Engineer: The target is a DUF3850 domain-containing protein from Acinetobacter: MDLIEKYGSYDAAKAKQQELSKMAADPRLLFVGNIIKEIGEIEIGLLDYRRQHNIFEVGDKVVFKNVEKFKDNMLQVAHIELQKVLDIKSGLNGYTSFDELRHAEPEELEAGKRLEVNQ

The starting nanobody, numbered sequentially like the target, is: QWQLVESGGGLVQAGGSLRLSCTASGFTLSEYITGWYRQTAGNEREWVAFIFGDSVEIYADSVKGRFTISRDNAKNTVYLQMNSLKPEDTAVYYCATLDLEGVIELIYWGQGTPVTVSS

Co-folded model of the target and the binder:
């Protein structure tokens, strides 16, 4: 189901996810599995939206676009305004233009590095 | 029969780390939503982290940035890496798999692994 169709906007989906997270944390609720499922479905949709629109948030897993210019290591967005990234394997910080980056694909997340398929 | 076995709990000082494991038998973890709950001395159970079949991860606010969930499909095992532990993380940690069929919510639980964080 499309995120915007179901929740109205990116920001509305984020707000709904926060609401659900608070509900799932209520110690009086015994069976919160469907709430957990919806939190995850929203997360998938938020990530897909960011991938489609080339939007980055702190925590996003990213790789360099240009395979000939940059290494295949996987990075994590550490700070948006400072353009700071963290190399996930080494733990070292770096700075790069976010124009050089794209979101890691599911297969790349499993591999822990950039893959040259589906570019 | 479906079975979940947790391990890795113990006593650790604040600021320390532990890695919990949950191995499944009788079913394939990657086909389900699997993760962790914890139960404190007050007998209140709260969700901690869940990983989805497509490897999307969700975390409770209280553990974001400190805990990491992961899955090894070859070993049919889910891990919880717990860093920067605090005394309030003291609990029995339960692995749980959610089997959500229509309106029916089934939760399969392990026996739990106790974690004590001393100050």
């Amino acid at each position: 189901m499309d995120l915007i169709e179901k929740y109205g906007s990116y920001d509305a989906a984020k707000a709904k996810q926060q609401e659900l997270s608070k509900m799932a944390a209520d110690p009086r609720l015994l069976f919160v599995g469907n709430i957990i499922k919806e939190i995850g479905e929203i997360e998938i949709g938020l990530l897909d939206y960011r991938r489609q629109h080339n939007i980055f948030e702190v925590g996003d897993k990213v790789v360099f676009k240009n395979v000939e210019k940059f290494k295949d290591n996987m990075l994590q967005v550490a700070h948006i305004e400072l353009q700071k990234v963290l190399d996930i394997k080494s733990g070292l910080n770096g700075y790069t233009s976010f124009d050089e980056l794209r979101h890691a694909e599911p297969e790349e997340l499993e591999a822990g590095k950039r893959l040259e398929v589906n570019q | 029969q479906w079975q979940l076995v947790e391990s890795g709990g113990g006593l650790v000082q604040a600021g320390g780390s532990l890695r919990l494991s949950c191995t499944a038998s009788g079913f394939t973890l990657s086909e389900y939503i699997t993760g962790w709950y914890r139960q404190t001395a007050g007998n209140e159970r709260e969700w901690v982290a869940f990983i989805f079949g497509d490897s999307v991860e969700i975390y409770a606010d209280s553990v974001k940035g400190r805990f990491t969930i992961s899955r090894d499909n070859a070993k049919n095992t889910v891990y919880l890496q717990m860093n920067s532990l605090k005394p309030e993380d003291t609990a029995v940690y339960y692995c749980a798999t959610l089997d959500l069929e229509g309106v029916i919510e089934l939760i399969y639980w392990g026996q739990g692994t106790p974690v004590t964080v001393s100050s």

Analyst: Every structure and outcome here comes from computed predictions of the interface, not from measurement.

Engineer: The first round mutates binder Leu98 to Ile in CDR3, where the leucine rests against target Gly33 and Ile36. What happens?

Analyst: The mutation is predicted to be deleterious, so Leu98 stays. Isoleucine touches the same residues, and the contacts don't explain the drop.

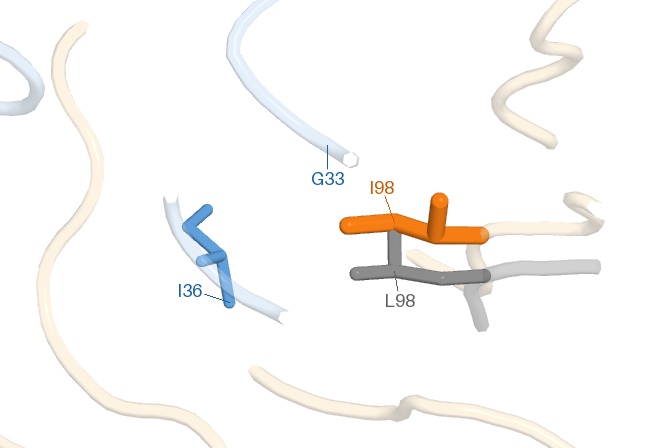
Binder Leu98 to Ile beside target Gly33 and Ile36, with the old side chain gray, the new one orange and target residues blue. In every panel, a dashed line is a polar contact in that particular model; the discussion ignores those that don't recur across predictions.

Engineer: What about Ser55 to Asn in CDR2? The serine only grazes target Glu110.

Analyst: It is predicted to be neutral and isn't kept. Asparagine finds no steady partner, suggesting that this position contributes little.

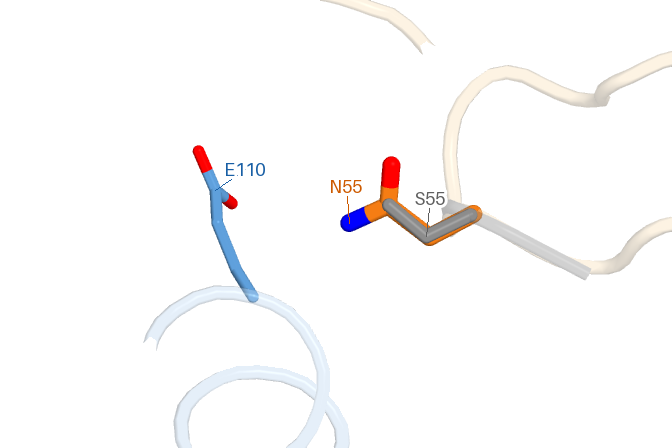
Binder Ser55 to Asn, with target Glu110.

Engineer: And Phe52 to Ile in CDR2? The ring lies against Ile36, Lys37 and Gly40 on a target helix.

Analyst: That scores far above the start and becomes the working design. Isoleucine keeps only target Ile36, but the pose shifts: binder Val56 moves from target Glu43 to Gly40, and the backbones of framework Arg66 and Phe67 hydrogen-bond to target Gln76. The gain may come from this repositioning.

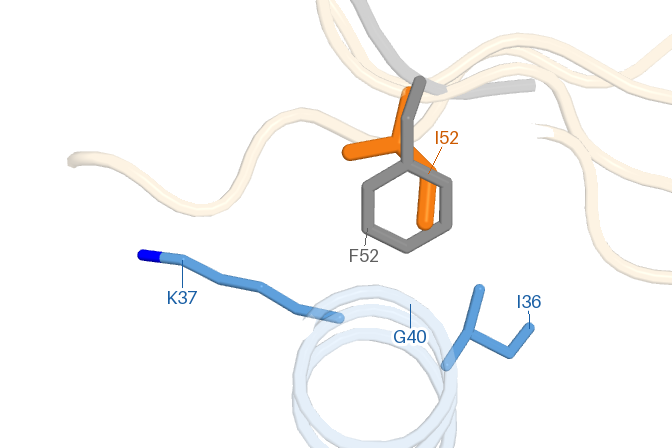
Binder Phe52 to Ile, with target Ile36, Lys37 and Gly40.

Engineer: With that isoleucine touching target Ile36, how does Ile52 to Trp fare?

Analyst: It is computed to be favorable and is carried forward. Tryptophan spans target Ile36, Lys37 and Gly40, while binder Trp47 gains target Ala25. Glycine leaves the helix surface open, which probably lets a broad ring lie close.

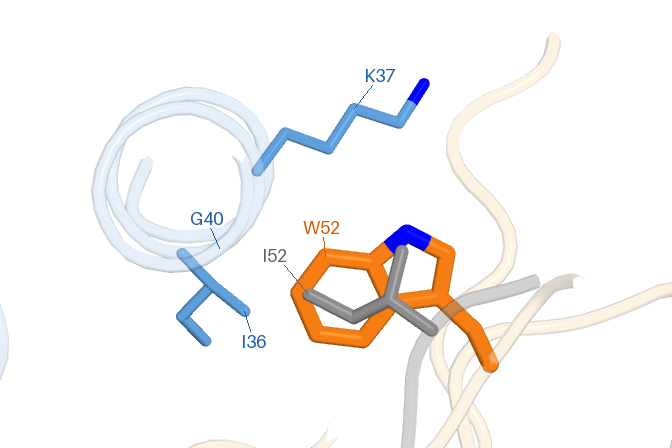
Binder Ile52 to Trp, with target Ile36, Lys37 and Gly40.

Engineer: Next is Phe50 to Met in CDR2, where the phenylalanine meets target Ile36.

Analyst: The calculation strongly disfavors it, and Phe50 stays. The binder can no longer be placed with confidence, so there are no new contacts to interpret. A flexible chain may be a poor substitute for a rigid ring here.

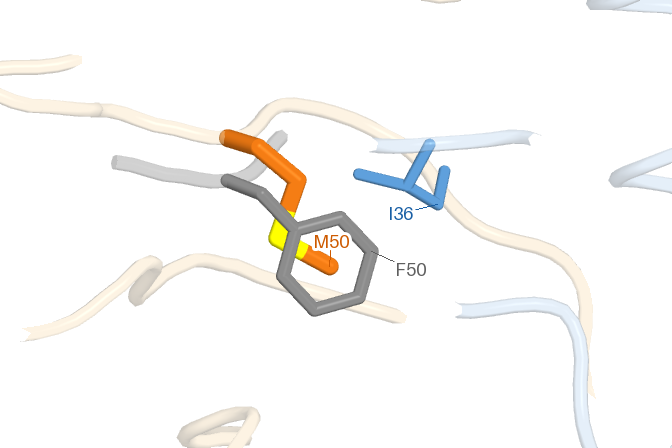
Binder Phe50 to Met, with target Ile36.

Engineer: Ile58 in CDR2 sits against target Ile36 and Ile39. What does Ile58 to Trp do?

Analyst: It is predicted to destabilize the complex greatly and is dropped. The ring keeps target Ile39 but leaves Ile36 for Gln17 and Ser21. Binder Ile33 and Trp52 both lose target Lys37, so the bulk seems to disturb neighboring packing.

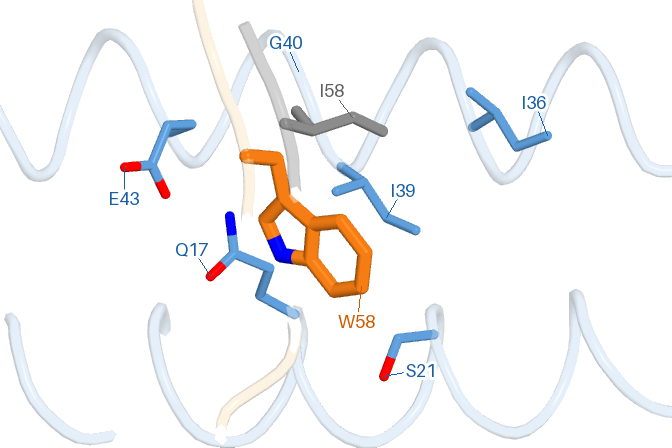
Binder Ile58 to Trp, with target Gln17, Ser21, Ile36 and Ile39.

Engineer: And Ile58 to Leu, starting from the same contacts with target Ile36 and Ile39?

Analyst: That scores below the working design, which stands. Leucine keeps both and adds target Gly40 and Glu43, but framework Thr68 loses its hydrogen bond to target Gln76. Moving the side chain's branch point may alter how the binder sits.

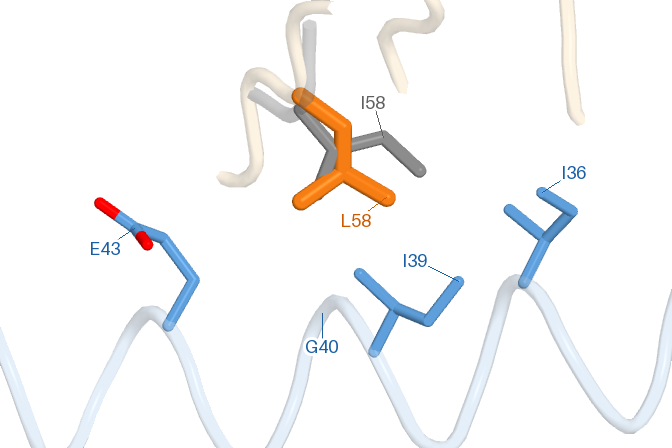
Binder Ile58 to Leu, with target Ile36, Ile39, Gly40 and Glu43.

Engineer: How about Ile58 to Val, again at target Ile36 and Ile39?

Analyst: The prediction is neutral, and Ile58 remains. Valine holds only target Ile39, while binder Trp47 picks up target Ile36. Valine and isoleucine both branch at the beta carbon, which may be the shape this site suits.

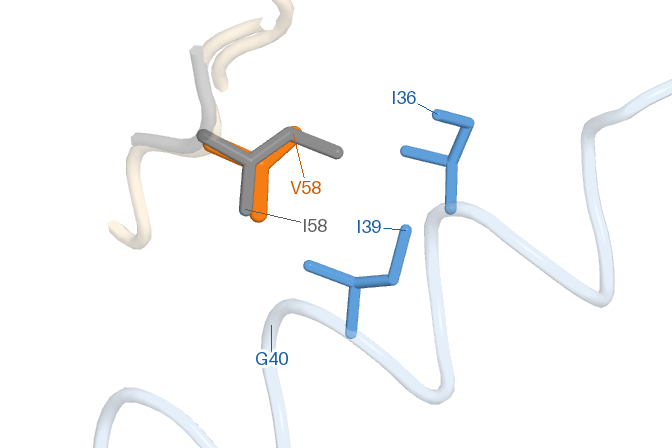
Binder Ile58 to Val, with target Ile36, Ile39 and Gly40.

Engineer: In CDR1, Ile33 touches target Ile36 and Lys37. What comes of Ile33 to Trp?

Analyst: It is computed to be highly unfavorable and isn't kept. The new ring covers target Lys37 and Gly40, while binder Trp52 loses target Ile36 and Lys37. The tryptophans probably compete for the same stretch of helix.

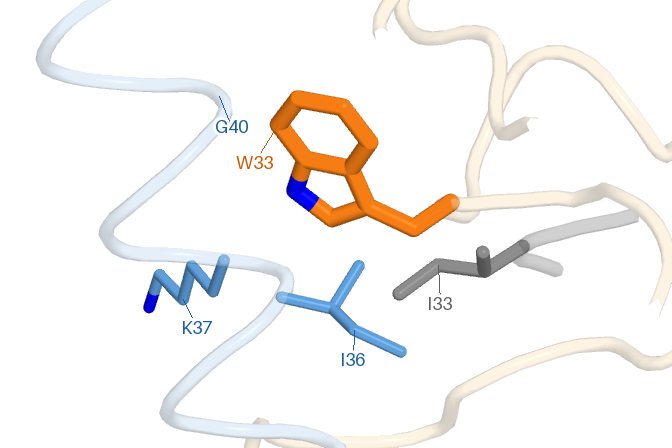
Binder Ile33 to Trp, with target Ile36, Lys37 and Gly40.

Engineer: This round pairs Phe50 to Thr with Val103 to Ile. Binder Phe50 contacts target Ile36, and Val103 in CDR3 has no steady partner.

Analyst: The pair scores far below the working design and is discarded. Threonine still reaches target Ile36, and binder Ile103 makes no lasting contact. Losing the ring is a plausible cause, given the methionine result, but the mutations aren't separated.

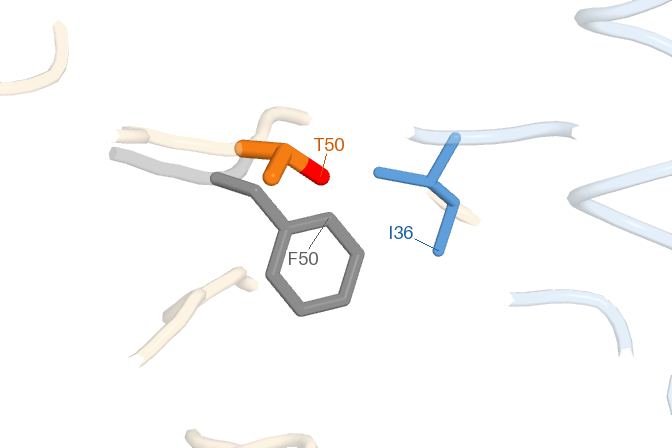
Binder Phe50 to Thr, with target Ile36.

Engineer: What about Leu29 to Val with Leu98 to Ile? Leu29 in CDR1 has no steady target contact, and binder Leu98 now only brushes target Gly33 and Ile36.

Analyst: Together they are predicted to be beneficial, and both enter the working design. Binder Val29 stays off the target, while Ile98 settles against target Gly33. Leu98 to Ile alone was disfavored in the starting design, so either Val29 or the changed background may matter. Neither mutation can take the credit alone.

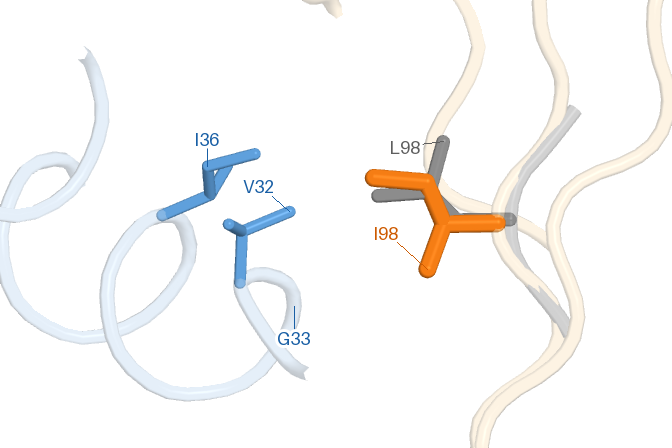
Binder Leu98 to Ile, with target Val32, Gly33 and Ile36.

Engineer: Now Glu105 to Leu in CDR3. The glutamate lies against target Phe31 and hydrogen-bonds to the backbone of target Val32 and Gly33.

Analyst: A large destabilization is predicted, so Glu105 stays. Leucine touches target Gly33, but its side chain cannot hydrogen-bond, and binder Leu100 loses that glycine. The carboxylate probably caps exposed backbone NH groups at the start of the helix. New framework contacts with target Ala24 and Pro27 apparently don't compensate.

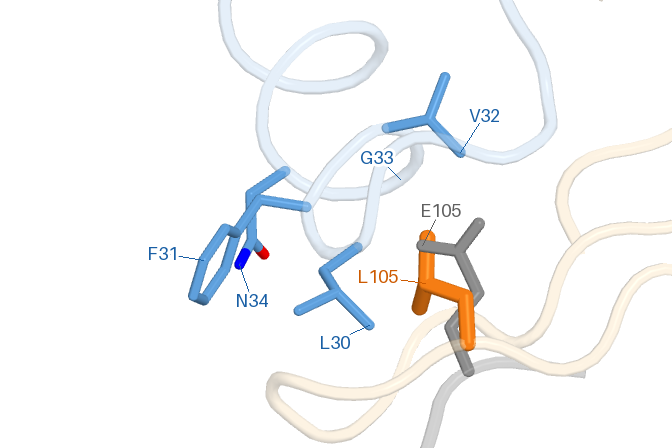
Binder Glu105 to Leu, with target Phe31, Val32 and Gly33.

Engineer: What does Ile58 to Phe do, where the isoleucine meets target Ile36 and Ile39?

Analyst: It is strongly disfavored by the calculation and is set aside. Like tryptophan, phenylalanine keeps target Ile39 and trades Ile36 for Gln17 and Ser21. Binder Trp47 loses target Ser21 and Ala24, again suggesting that a ring here crowds its neighbors.

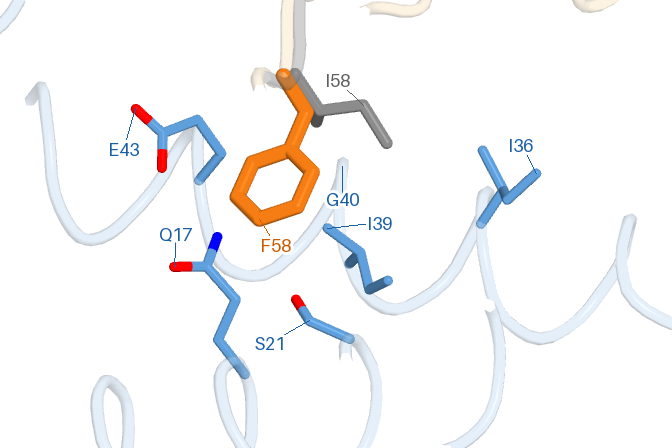
Binder Ile58 to Phe, with target Gln17, Ser21, Ile36 and Ile39.

Engineer: And Trp52 to Gly? The tryptophan covers target Ile36, Lys37 and Gly40.

Analyst: That is computed to be unfavorable, and Trp52 is retained. Glycine makes no steady contact, and binder Ile33 also loses target Ile36. The likely cost is leaving that hydrophobic surface less covered.

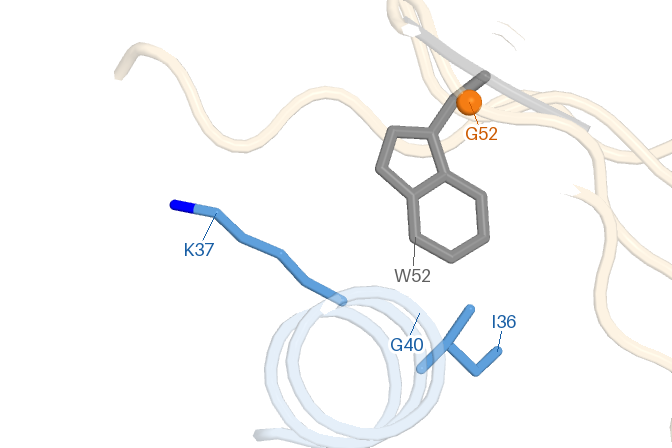
Binder Trp52 to Gly, with target Ile36, Lys37 and Gly40.

Engineer: This round combines Phe50 to Val with Leu100 to His. Binder Phe50 touches target Ile36, and Leu100 in CDR3 touches target Gly33 and Lys37.

Analyst: The combination is predicted to be highly deleterious, and neither is kept. Valine scarcely reaches target Ile36. Histidine keeps target Gly33 and hydrogen-bonds to Asn34 but gives up Lys37, while binder Ile98 loses target Gly33. Poorer packing from either mutation could be responsible.

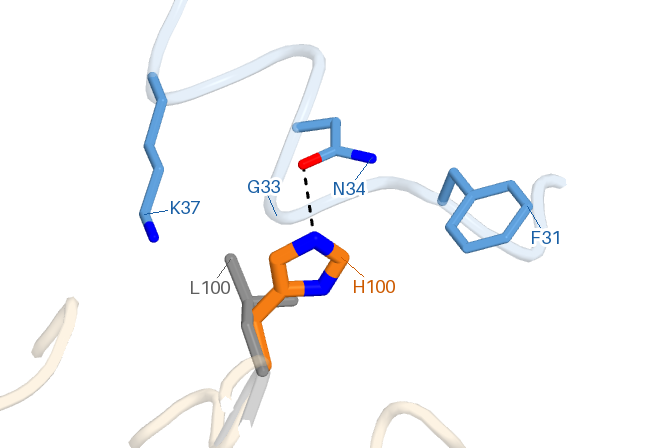
Binder Leu100 to His, with target Gly33, Asn34 and Lys37.

Engineer: What about Glu57 to Ile in CDR2? The glutamate forms a salt bridge with target Lys61.

Analyst: It scores far below the working design, so Glu57 stays. Isoleucine merely skims target Glu43, and binder Ile98 comes away from target Gly33. Removing the lysine's charge partner is the likely reason.

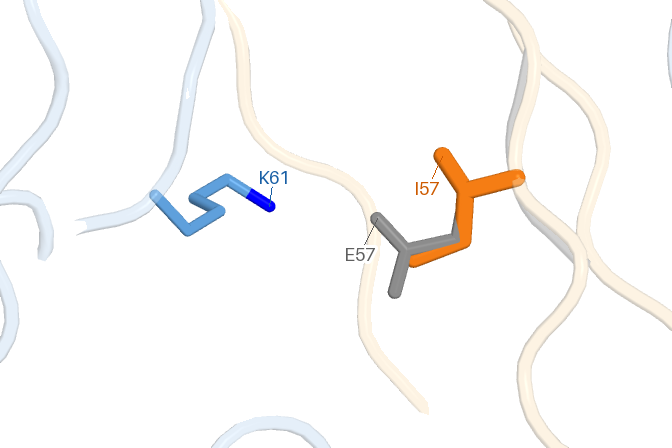
Binder Glu57 to Ile, with target Lys61.

Engineer: Which design comes out best overall?

Analyst: The one carrying Leu29 to Val, Phe52 to Trp and Leu98 to Ile. It scores far above the start, with a confidently predicted interface: QWQLVESGGGLVQAGGSLRLSCTASGFTVSEYITGWYRQTAGNEREWVAFIWGDSVEIYADSVKGRFTISRDNAKNTVYLQMNSLKPEDTAVYYCATIDLEGVIELIYWGQGTPVTVSS

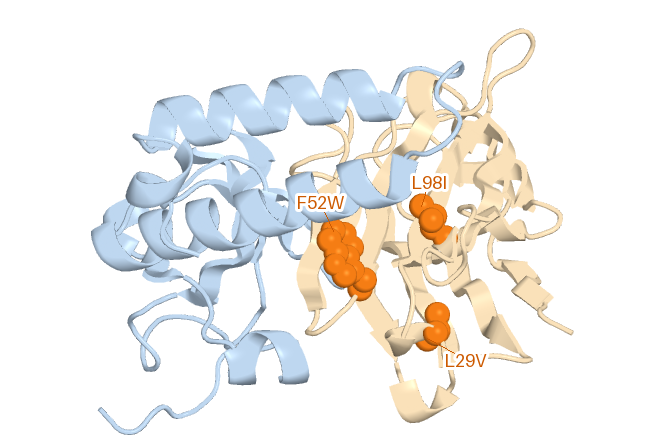
The final complex, with the target pale blue, the binder pale orange and side chains that differ from the start as orange spheres.

Engineer: So what does this target want from a binder?

Analyst: The predictions favor hydrophobic cover along the target helix from Gly33 to Ile44, centered on Ile36. On the binder, that means phenylalanine at 50, tryptophan at 52 and a compact beta-branched residue, isoleucine or valine, at 58. Ile33, Val56, Ile98 and Leu100 complete that cover.

They also favor two binder glutamates: Glu105 for the target backbone at Val32 and Gly33, and Glu57 for target Lys61. The framework adds modelled contacts that no mutation tests directly, including Trp47 against target Ser21, Ala24 and Ala25, and binder residues 66 to 68 hydrogen-bonding to target Gln76.

The calculation disfavors bulky rings at binder positions 33 and 58, removing the side chain at 52, hydrophobic replacements for either glutamate, and every variant tried that gives up Phe50.